# Reading a nanobody's interface with a TerB family protein

We begin with a nanobody of 124 residues, modelled against a TerB family tellurite resistance protein from Bacteroidales, possibly a single domain of it.

The target: MLTQNQKIAFTSILIEMANADGLIDARECVAVKKILSSLGVDNETFLLAREIPLPLAIDVMENASTEGKIFLAKKLVEVIDADEKVADTEIALLNAVAHRLKIDSYFK

The starting nanobody: QVQLVESVGGLVQPGDSLRLSCAASGPLFDRLSYAWFRQVPGKEREFVSHITADGRTDYADSVEGRFTISRDSAKRTVYLQMNTLAPEDTAAYYCAASGRKYKPLRGPSDFSSWGQGTLVTVSS

Modelled complex:
């Protein structure tokens, strides 16, 4: 499904989503931790993902399969839906990801 | 931020109807709330209407009963149906978006994304 590099990139995008406005929402944090646990993301992968610039992470995910990109879209929606508010930075991030990866139609 | 583009407005006669549309970019249409504001030159932007992510609507007293806000998920478009237009409705109309999904919002500071505005003129 995802290569190891794609798993790191995926994790980087999720971390960026959760930290987009500089305020950590506990519900979003729980959602992200649940997703990363289900993927078997260990501490080393998490720490590496924190170092990856967002544009590089998106470049890596551009090479993912359609199934992998749809999986990313679903998980980003889960994070967005955890809170009653969508931060402006989350909106910008999600718009950029949807556009770059050509997955706009999968975010319903 | 969301890109918002209003339809072309128009010049109309008193009593006429006009429908404005606002196309919203990006995948988060269903998870945002939207508003219409209007502005007469030299005055502050005035709240017109708001629609929440789950479809609840709110209206300024001056337009309630005449204007209707709506949203169309398939087209990612917000509408303002303006009926029984009067010269007092002449203004630049602005579409706005907020990440606050469900709270009723009326202040311009509640909205972080704005369209460029479109002029509606009702002849006197």
């Amino acid at each position: 499904m995802l290569t190891q590099n794609q798993k790191i990139a995926f994790t980087s995008i999720l971390i960026e989503m959760a930290n987009a406005d500089g305020l950590i929402d506990a519900r979003e944090c729980v959602a992200v931790k649940k997703i990363l646990s289900s993927l078997g993301v260990d501490n080393e992968t998490f720490l590496l993902a924190r170092e990856i610039p967002l544009p590089l992470a998106i470049d890596v995910m551009e090479n993912a399969s359609t199934e992998g990109k749809i999986f990313l879209a679903k998980k980003l929606v889960e994070v967005i839906d955890a809170d009653e508010k969508v931060a402006d930075t989350e909106i910008a991030l999600l718009n950029a990801v949807a556009h770059r990866l050509k997955i706009d139609s999968y975010f319903k | 931020q969301v890109q918002l583009v209003e339809s072309v407005g128009g010049l109309v006669q008193p009593g006429d109807s006009l429908r404005l549309s606002c196309a919203a970019s990006g995948p988060l249409f269903d998870r945002l709330s939207y508003a219409w504001f209007r502005q007469v030159p030299g005055k502050e932007r005035e709240f017109v209407s708001h629609i929440t992510a789950d479809g609840r609507t709110d209206y300024a007293d001056s337009v309630e009963g005449r204007f209707t806000i709506s949203r169309d998920s398939a087209k990612r478009t917000v509408y303002l149906q303006m009926n029984t237009l009067a010269p007092e409705d002449t203004a630049a109309y602005y579409c706005a978006a907020s990440g606050r999904k469900y709270k009723p919002l009326r202040g311009p500071s509640d909205f972080s994304s704005w369209g460029q505005g479109t002029l509606v003129t009702v002849s006197s």

Numbering runs sequentially along each chain, without an antibody scheme. Every structure and binding effect here is a computed prediction, and none is an experimental measurement.

The nanobody sits mainly on two of its loops. In CDR1, P27, L28 and L32 cover a largely hydrophobic helical surface that includes the target's I91, L94 and F107, while R31 pairs with the target's D81. CDR3 runs alongside the target's loop from D83 to V86. At the edge, the framework's R76 forms a salt bridge with the target's D104.

We compare each mutant with the working design, the best so far. Mutated positions always belong to the nanobody, and their partners to the target.

## 1. R31H

Let's start in CDR1, where R31 rests against V77, forms its salt bridge with D81 and hydrogen-bonds to the backbone of F107. Histidine here is predicted to diminish binding, and the model cannot place the mutant with confidence. Shorter and mostly neutral, histidine probably cannot stand in for arginine's reach and charge.

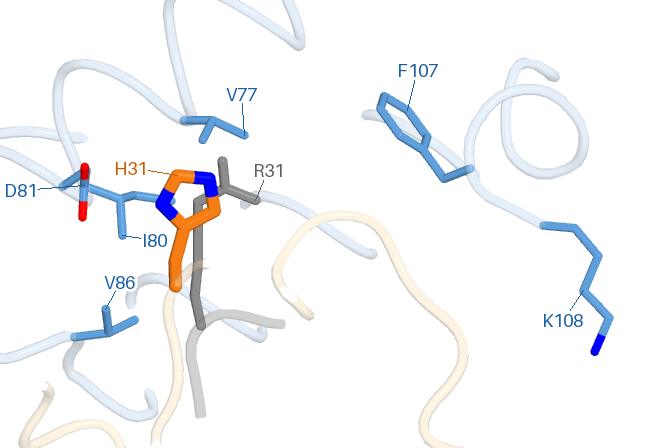
R31H beside the target's V77, D81 and F107, with the old side chain gray, the new one orange and target residues blue, as in all the close-ups. Dashes in these pictures mark polar contacts in a single prediction; the text follows the consensus of the predictions, so the two can differ.

## 2. R31E

Now we reverse the charge of that same arginine, the partner of D81. The predicted effect is negative, again with no reliable binding geometry. Glutamate would bring an acid toward an acid and cannot donate the hydrogen bond to F107. Both substitutions suggest that this spot favors a long, positive side chain.

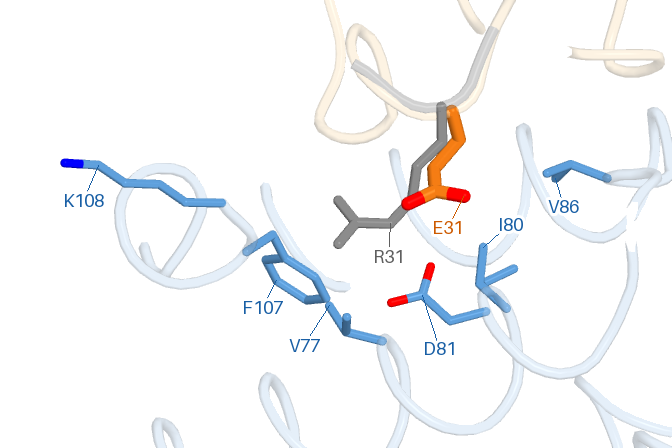
R31E laid onto the starting pose, near the target's D81 and F107.

## 3. L32G

Next door, L32 leans on the target's I91, and glycine removes its side chain altogether. The mutant scores below the working design, and its placement is uncertain. Lost hydrophobic contact is a plausible cause, as is a floppier CDR1.

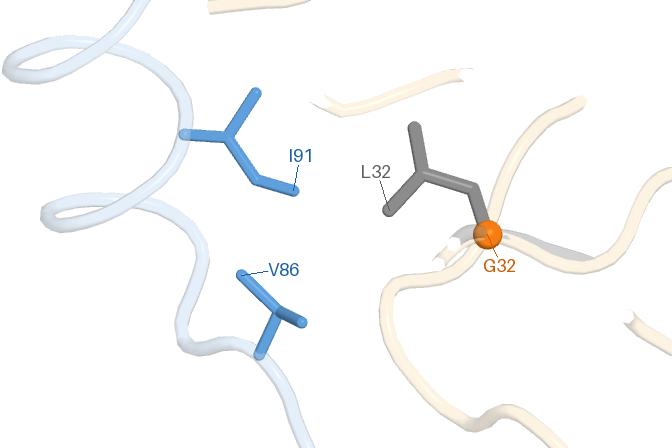
L32G laid onto the starting pose, with the target's V86 and I91.

## 4. G99D

Over in CDR3, G99 makes a backbone-to-backbone hydrogen bond with V86. With aspartate in its place, the nanobody underperforms in silico and finds no convincing pose. The chains come close here, so a side chain may be hard to fit, and a negative charge near the target's D88 could add to the cost.

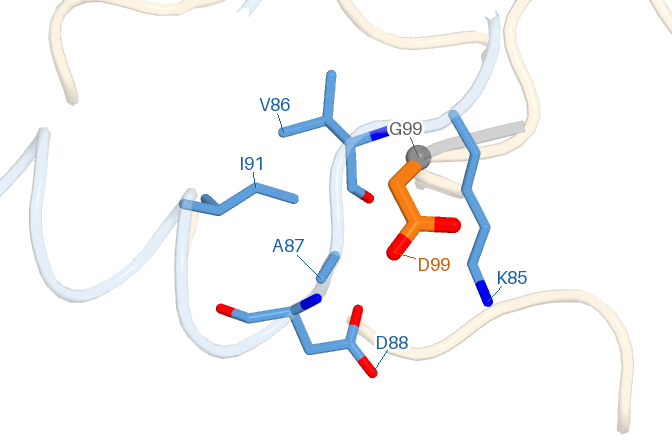
G99D laid onto the starting pose, beside the target's K85, V86 and D88.

## 5. K101F

K101 hydrogen-bonds to the backbones of I80 and D83, pairs its own backbone with that of E84, and lies against E84 and V86. Phenylalanine scores below the working design, leaving the arrangement of the complex in doubt. Lysine's amino group suits backbone carbonyl oxygens, and an aromatic ring has no equivalent donor, which likely accounts for the loss.

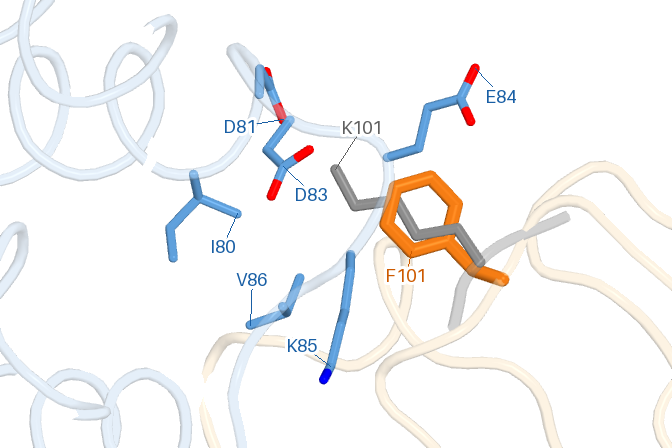
K101F laid onto the starting pose, among the target's I80, D83, E84 and V86.

## 6. G99S

Back at the glycine that pairs with V86, we try serine, small and uncharged. This is predicted to diminish binding, and no trustworthy pose emerges. So aspartate's charge is unlikely to be the whole story at this position.

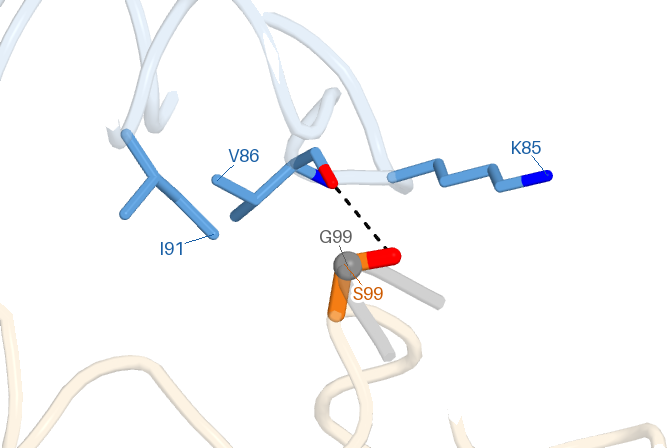
G99S with the target's K85, V86 and I91.

## 7. G99N

Asparagine is another option opposite V86, and it often adopts backbone angles otherwise typical of glycine. The predicted effect is negative, with the docking unresolved. Perhaps space is the constraint, or perhaps the loop needs a shape that even asparagine cannot manage.

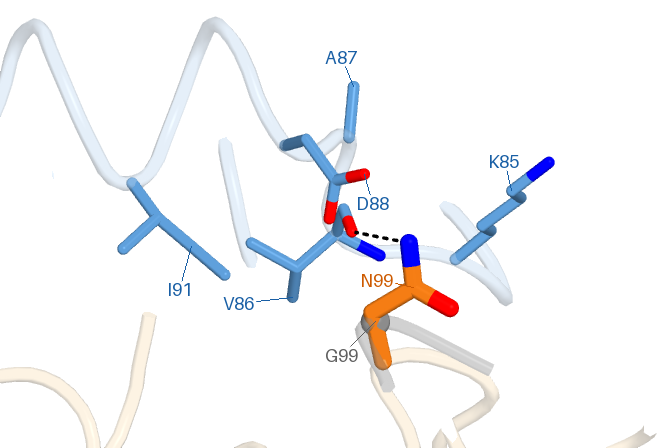
G99N near the target's V86, A87 and D88.

## 8. L28M

In CDR1, L28 touches the target's I91 and L94. Methionine keeps the hydrophobic character in an unbranched chain. It underperforms in silico, and the model offers no dependable contacts to inspect. My guess is that the more flexible side chain fits this surface less snugly.

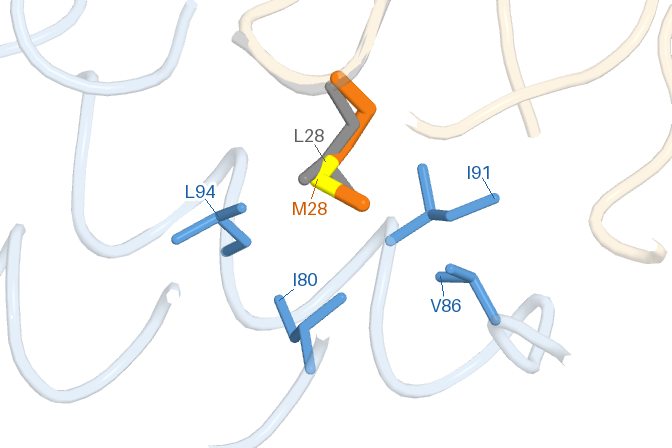
L28M with the target's I80, V86, I91 and L94.

## 9. G99V

What about a hydrophobic residue where G99 meets the backbone of V86? Valine scores below the working design and yields no secure placement. Branching right beside the main chain adds bulk and restricts its angles, and either could disturb the pairing.

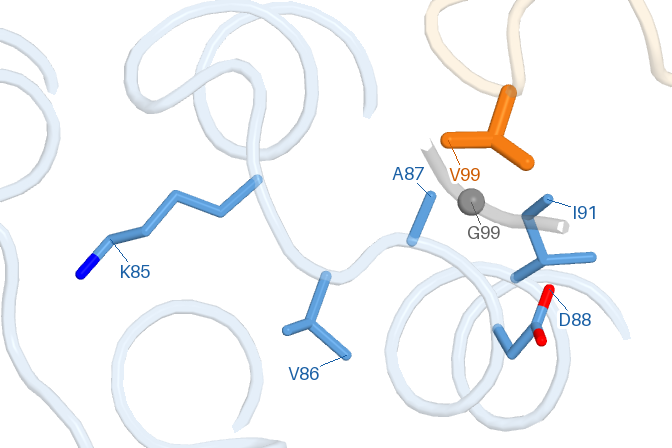
G99V beside the target's V86, A87 and I91.

## 10. G99Q

Glutamine gives the same partner of V86 a longer, flexible polar arm. Once more the predicted effect is negative and the pose uncertain. Charged, polar and hydrophobic replacements all fare poorly, which suggests that glycine's lack of a side chain is what matters.

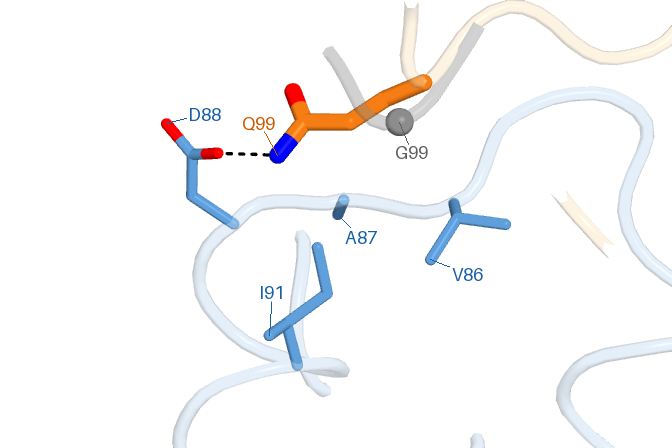
G99Q near the target's V86, D88 and I91.

## 11. P27G

P27 lies against L94, N95, A98 and F107, and glycine takes away its ring. Predicted binding is essentially unchanged, so we keep the starting design.

G27 only grazes N95, and R31 loses its hydrogen bond to F107. However, L28 gains contact with I80, and R31 settles against D81. These adjustments may offset the missing ring.

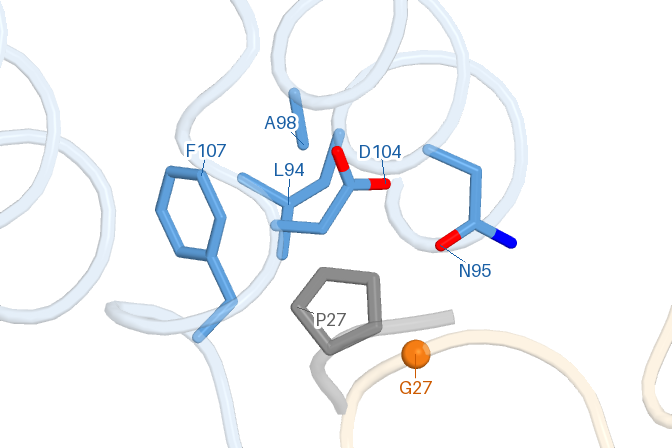
P27G with the target's L94, N95, A98 and F107.

## 12. L28I

We return to L28, on I91 and L94, and swap in its isomer. Isoleucine is predicted to boost binding by a large margin, and this mutant becomes the working design.

I28 keeps L94, leaves I91, and now meets I80 and V86. Elsewhere, P27 forms a backbone hydrogen bond with K108, the framework's S73 also bonds to K108, and R31 presses against D81. Moving the branch closer to the backbone seems to seat CDR1 better. Since leucine, methionine and isoleucine are all hydrophobic and similar in size, shape is the likely difference.

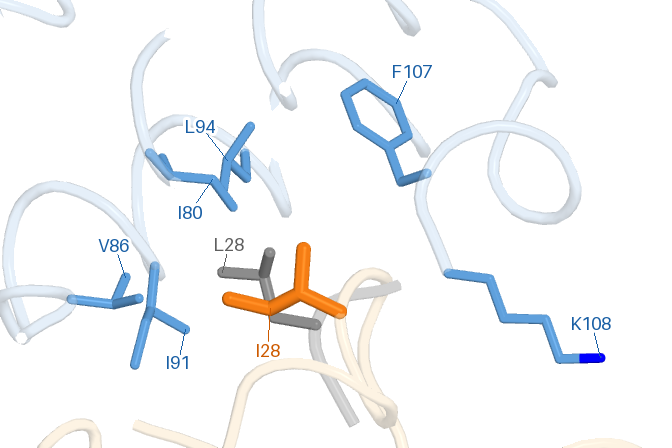
L28I among the target's I80, V86, I91 and L94.

## 13. R100H

In CDR3, R100 lies against the target's K85, putting positive charges close together. With histidine there, the mutant outperforms the working design in silico, and we carry R100H forward alongside L28I.

H100 still touches K85, but the like-charge pairing is gone. A mostly neutral ring probably preserves the packing while relieving repulsion. Notice the contrast with position 31, where the same substitution removes a charge that faces an acid.

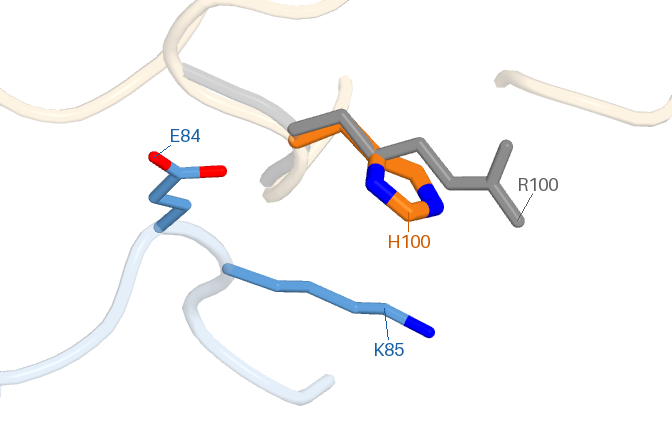
R100H beside the target's E84 and K85.

## 14. K101H

Now we put histidine one position along. In the working design, K101 has a salt bridge with D81, hydrogen bonds to the backbones of I80 and D83, and both backbone pairing and packing with E84. The predicted effect is strongly negative, so lysine stays.

H101 keeps the backbone bond to E84 and touches E84, K85 and V86, but the links to I80, D81 and D83 vanish. The nanobody's Y102 also loses contact with E84. As with phenylalanine, a ring apparently cannot replace a long arm with a positive tip.

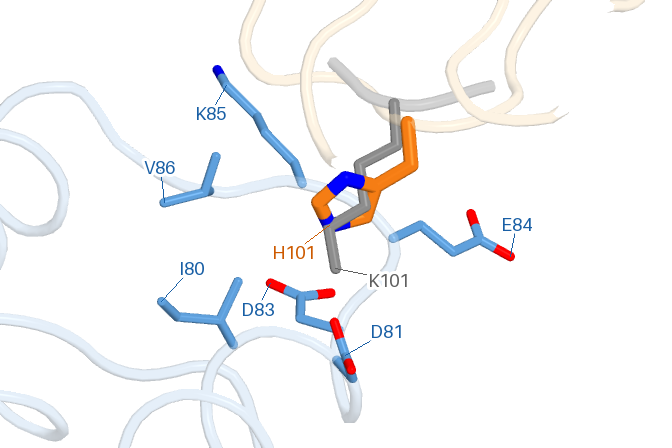
K101H with the target's I80, D81, D83 and E84.

## 15. G26F

At the start of CDR1, G26 just brushes N95. Phenylalanine here scores above the working design, so G26F joins the mutations we carry forward.

F26 rests on I91, and L32 regains its own contact with that residue. In exchange, P27 loses L94 and its backbone bond to K108, and the nanobody's D30 comes away from K108. Covering the hydrophobic I91 more fully appears to outweigh those losses.

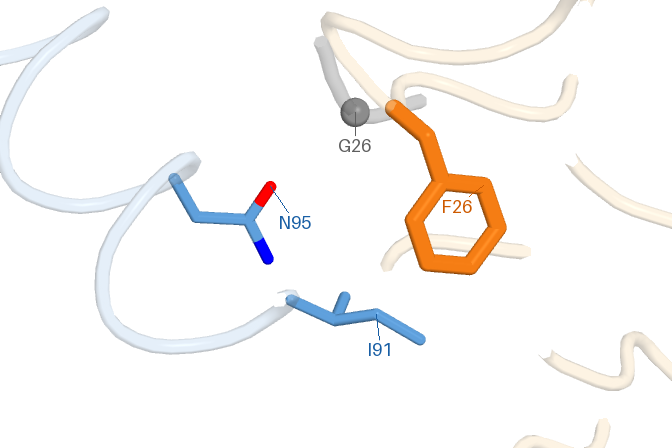
G26F near the target's I91 and N95.

## 16. P27Y

The neighboring P27 now touches N95, A98 and F107, and we replace it with tyrosine. This is predicted to diminish binding sharply, and we keep proline.

Y27 contacts N95, A98 and D104 and forms a backbone bond with K108, which D30 and R31 also engage. But residue 27 no longer touches F107, and R76 loses its salt bridge with D104. Given that glycine was tolerated in the starting design, excess bulk is a likelier explanation than a strict need for proline. New contacts alone do not guarantee a better prediction.

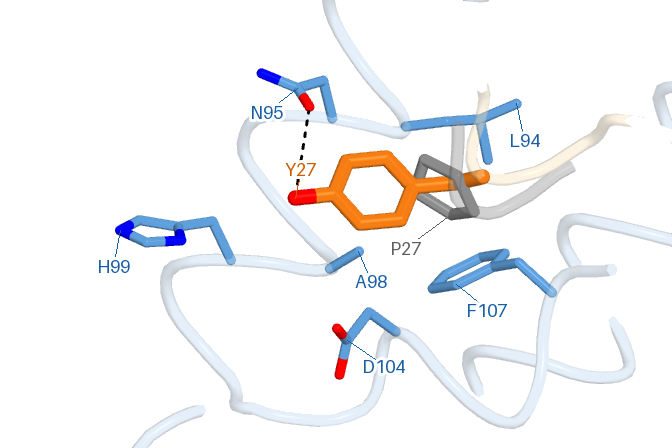
P27Y with the target's N95, A98, D104 and F107.

## 17. L32G

We revisit L32G, now that L32 shares the target's I91 with F26. The mutant falls far below the working design in the predictions and cannot be confidently positioned. F26 apparently does not make the leucine redundant, whether its role is covering I91 or supporting the loop.

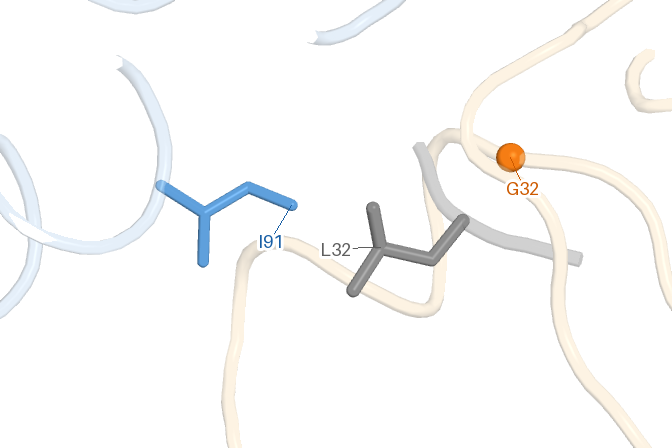
L32G beside the target's I91.

## What this target wants

The best design overall is G26F+L28I+R100H. It scores far above the starting nanobody, and its modelled interface is confident.

Its sequence: QVQLVESVGGLVQPGDSLRLSCAASFPIFDRLSYAWFRQVPGKEREFVSHITADGRTDYADSVEGRFTISRDSAKRTVYLQMNTLAPEDTAAYYCAASGHKYKPLRGPSDFSSWGQGTLVTVSS

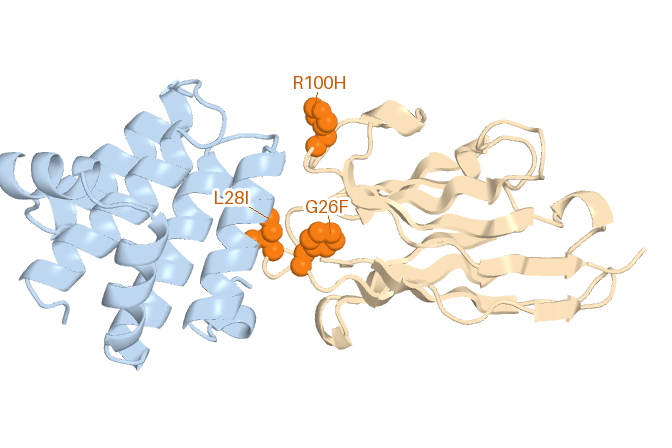
The whole final complex, with the target pale blue, the nanobody pale orange and the side chains changed from the start as orange spheres.

The predictions favor well-fitted hydrophobic side chains in CDR1. Isoleucine at 28 meets the target's I80, V86, L94 and F107, while phenylalanine at 26 and leucine at 32 cover I91. Position 27 seems to suit a compact residue.

They also favor long, positive side chains at 31 and 101, where arginine and lysine reach the target's D81 and nearby backbone groups. Position 100 faces the target's K85 and does better with a mostly neutral histidine. Glycine at 99 preserves the backbone pairing with V86. The nanobody's R76 and S112 add polar links to D104 and D88, though neither position is tested directly.

The things to avoid, by these predictions, are a side chain at 99, a bulky ring at 27, methionine at 28, stripping the leucine from 32, losing the positive charge at 31 or 101, and keeping one against the target's K85.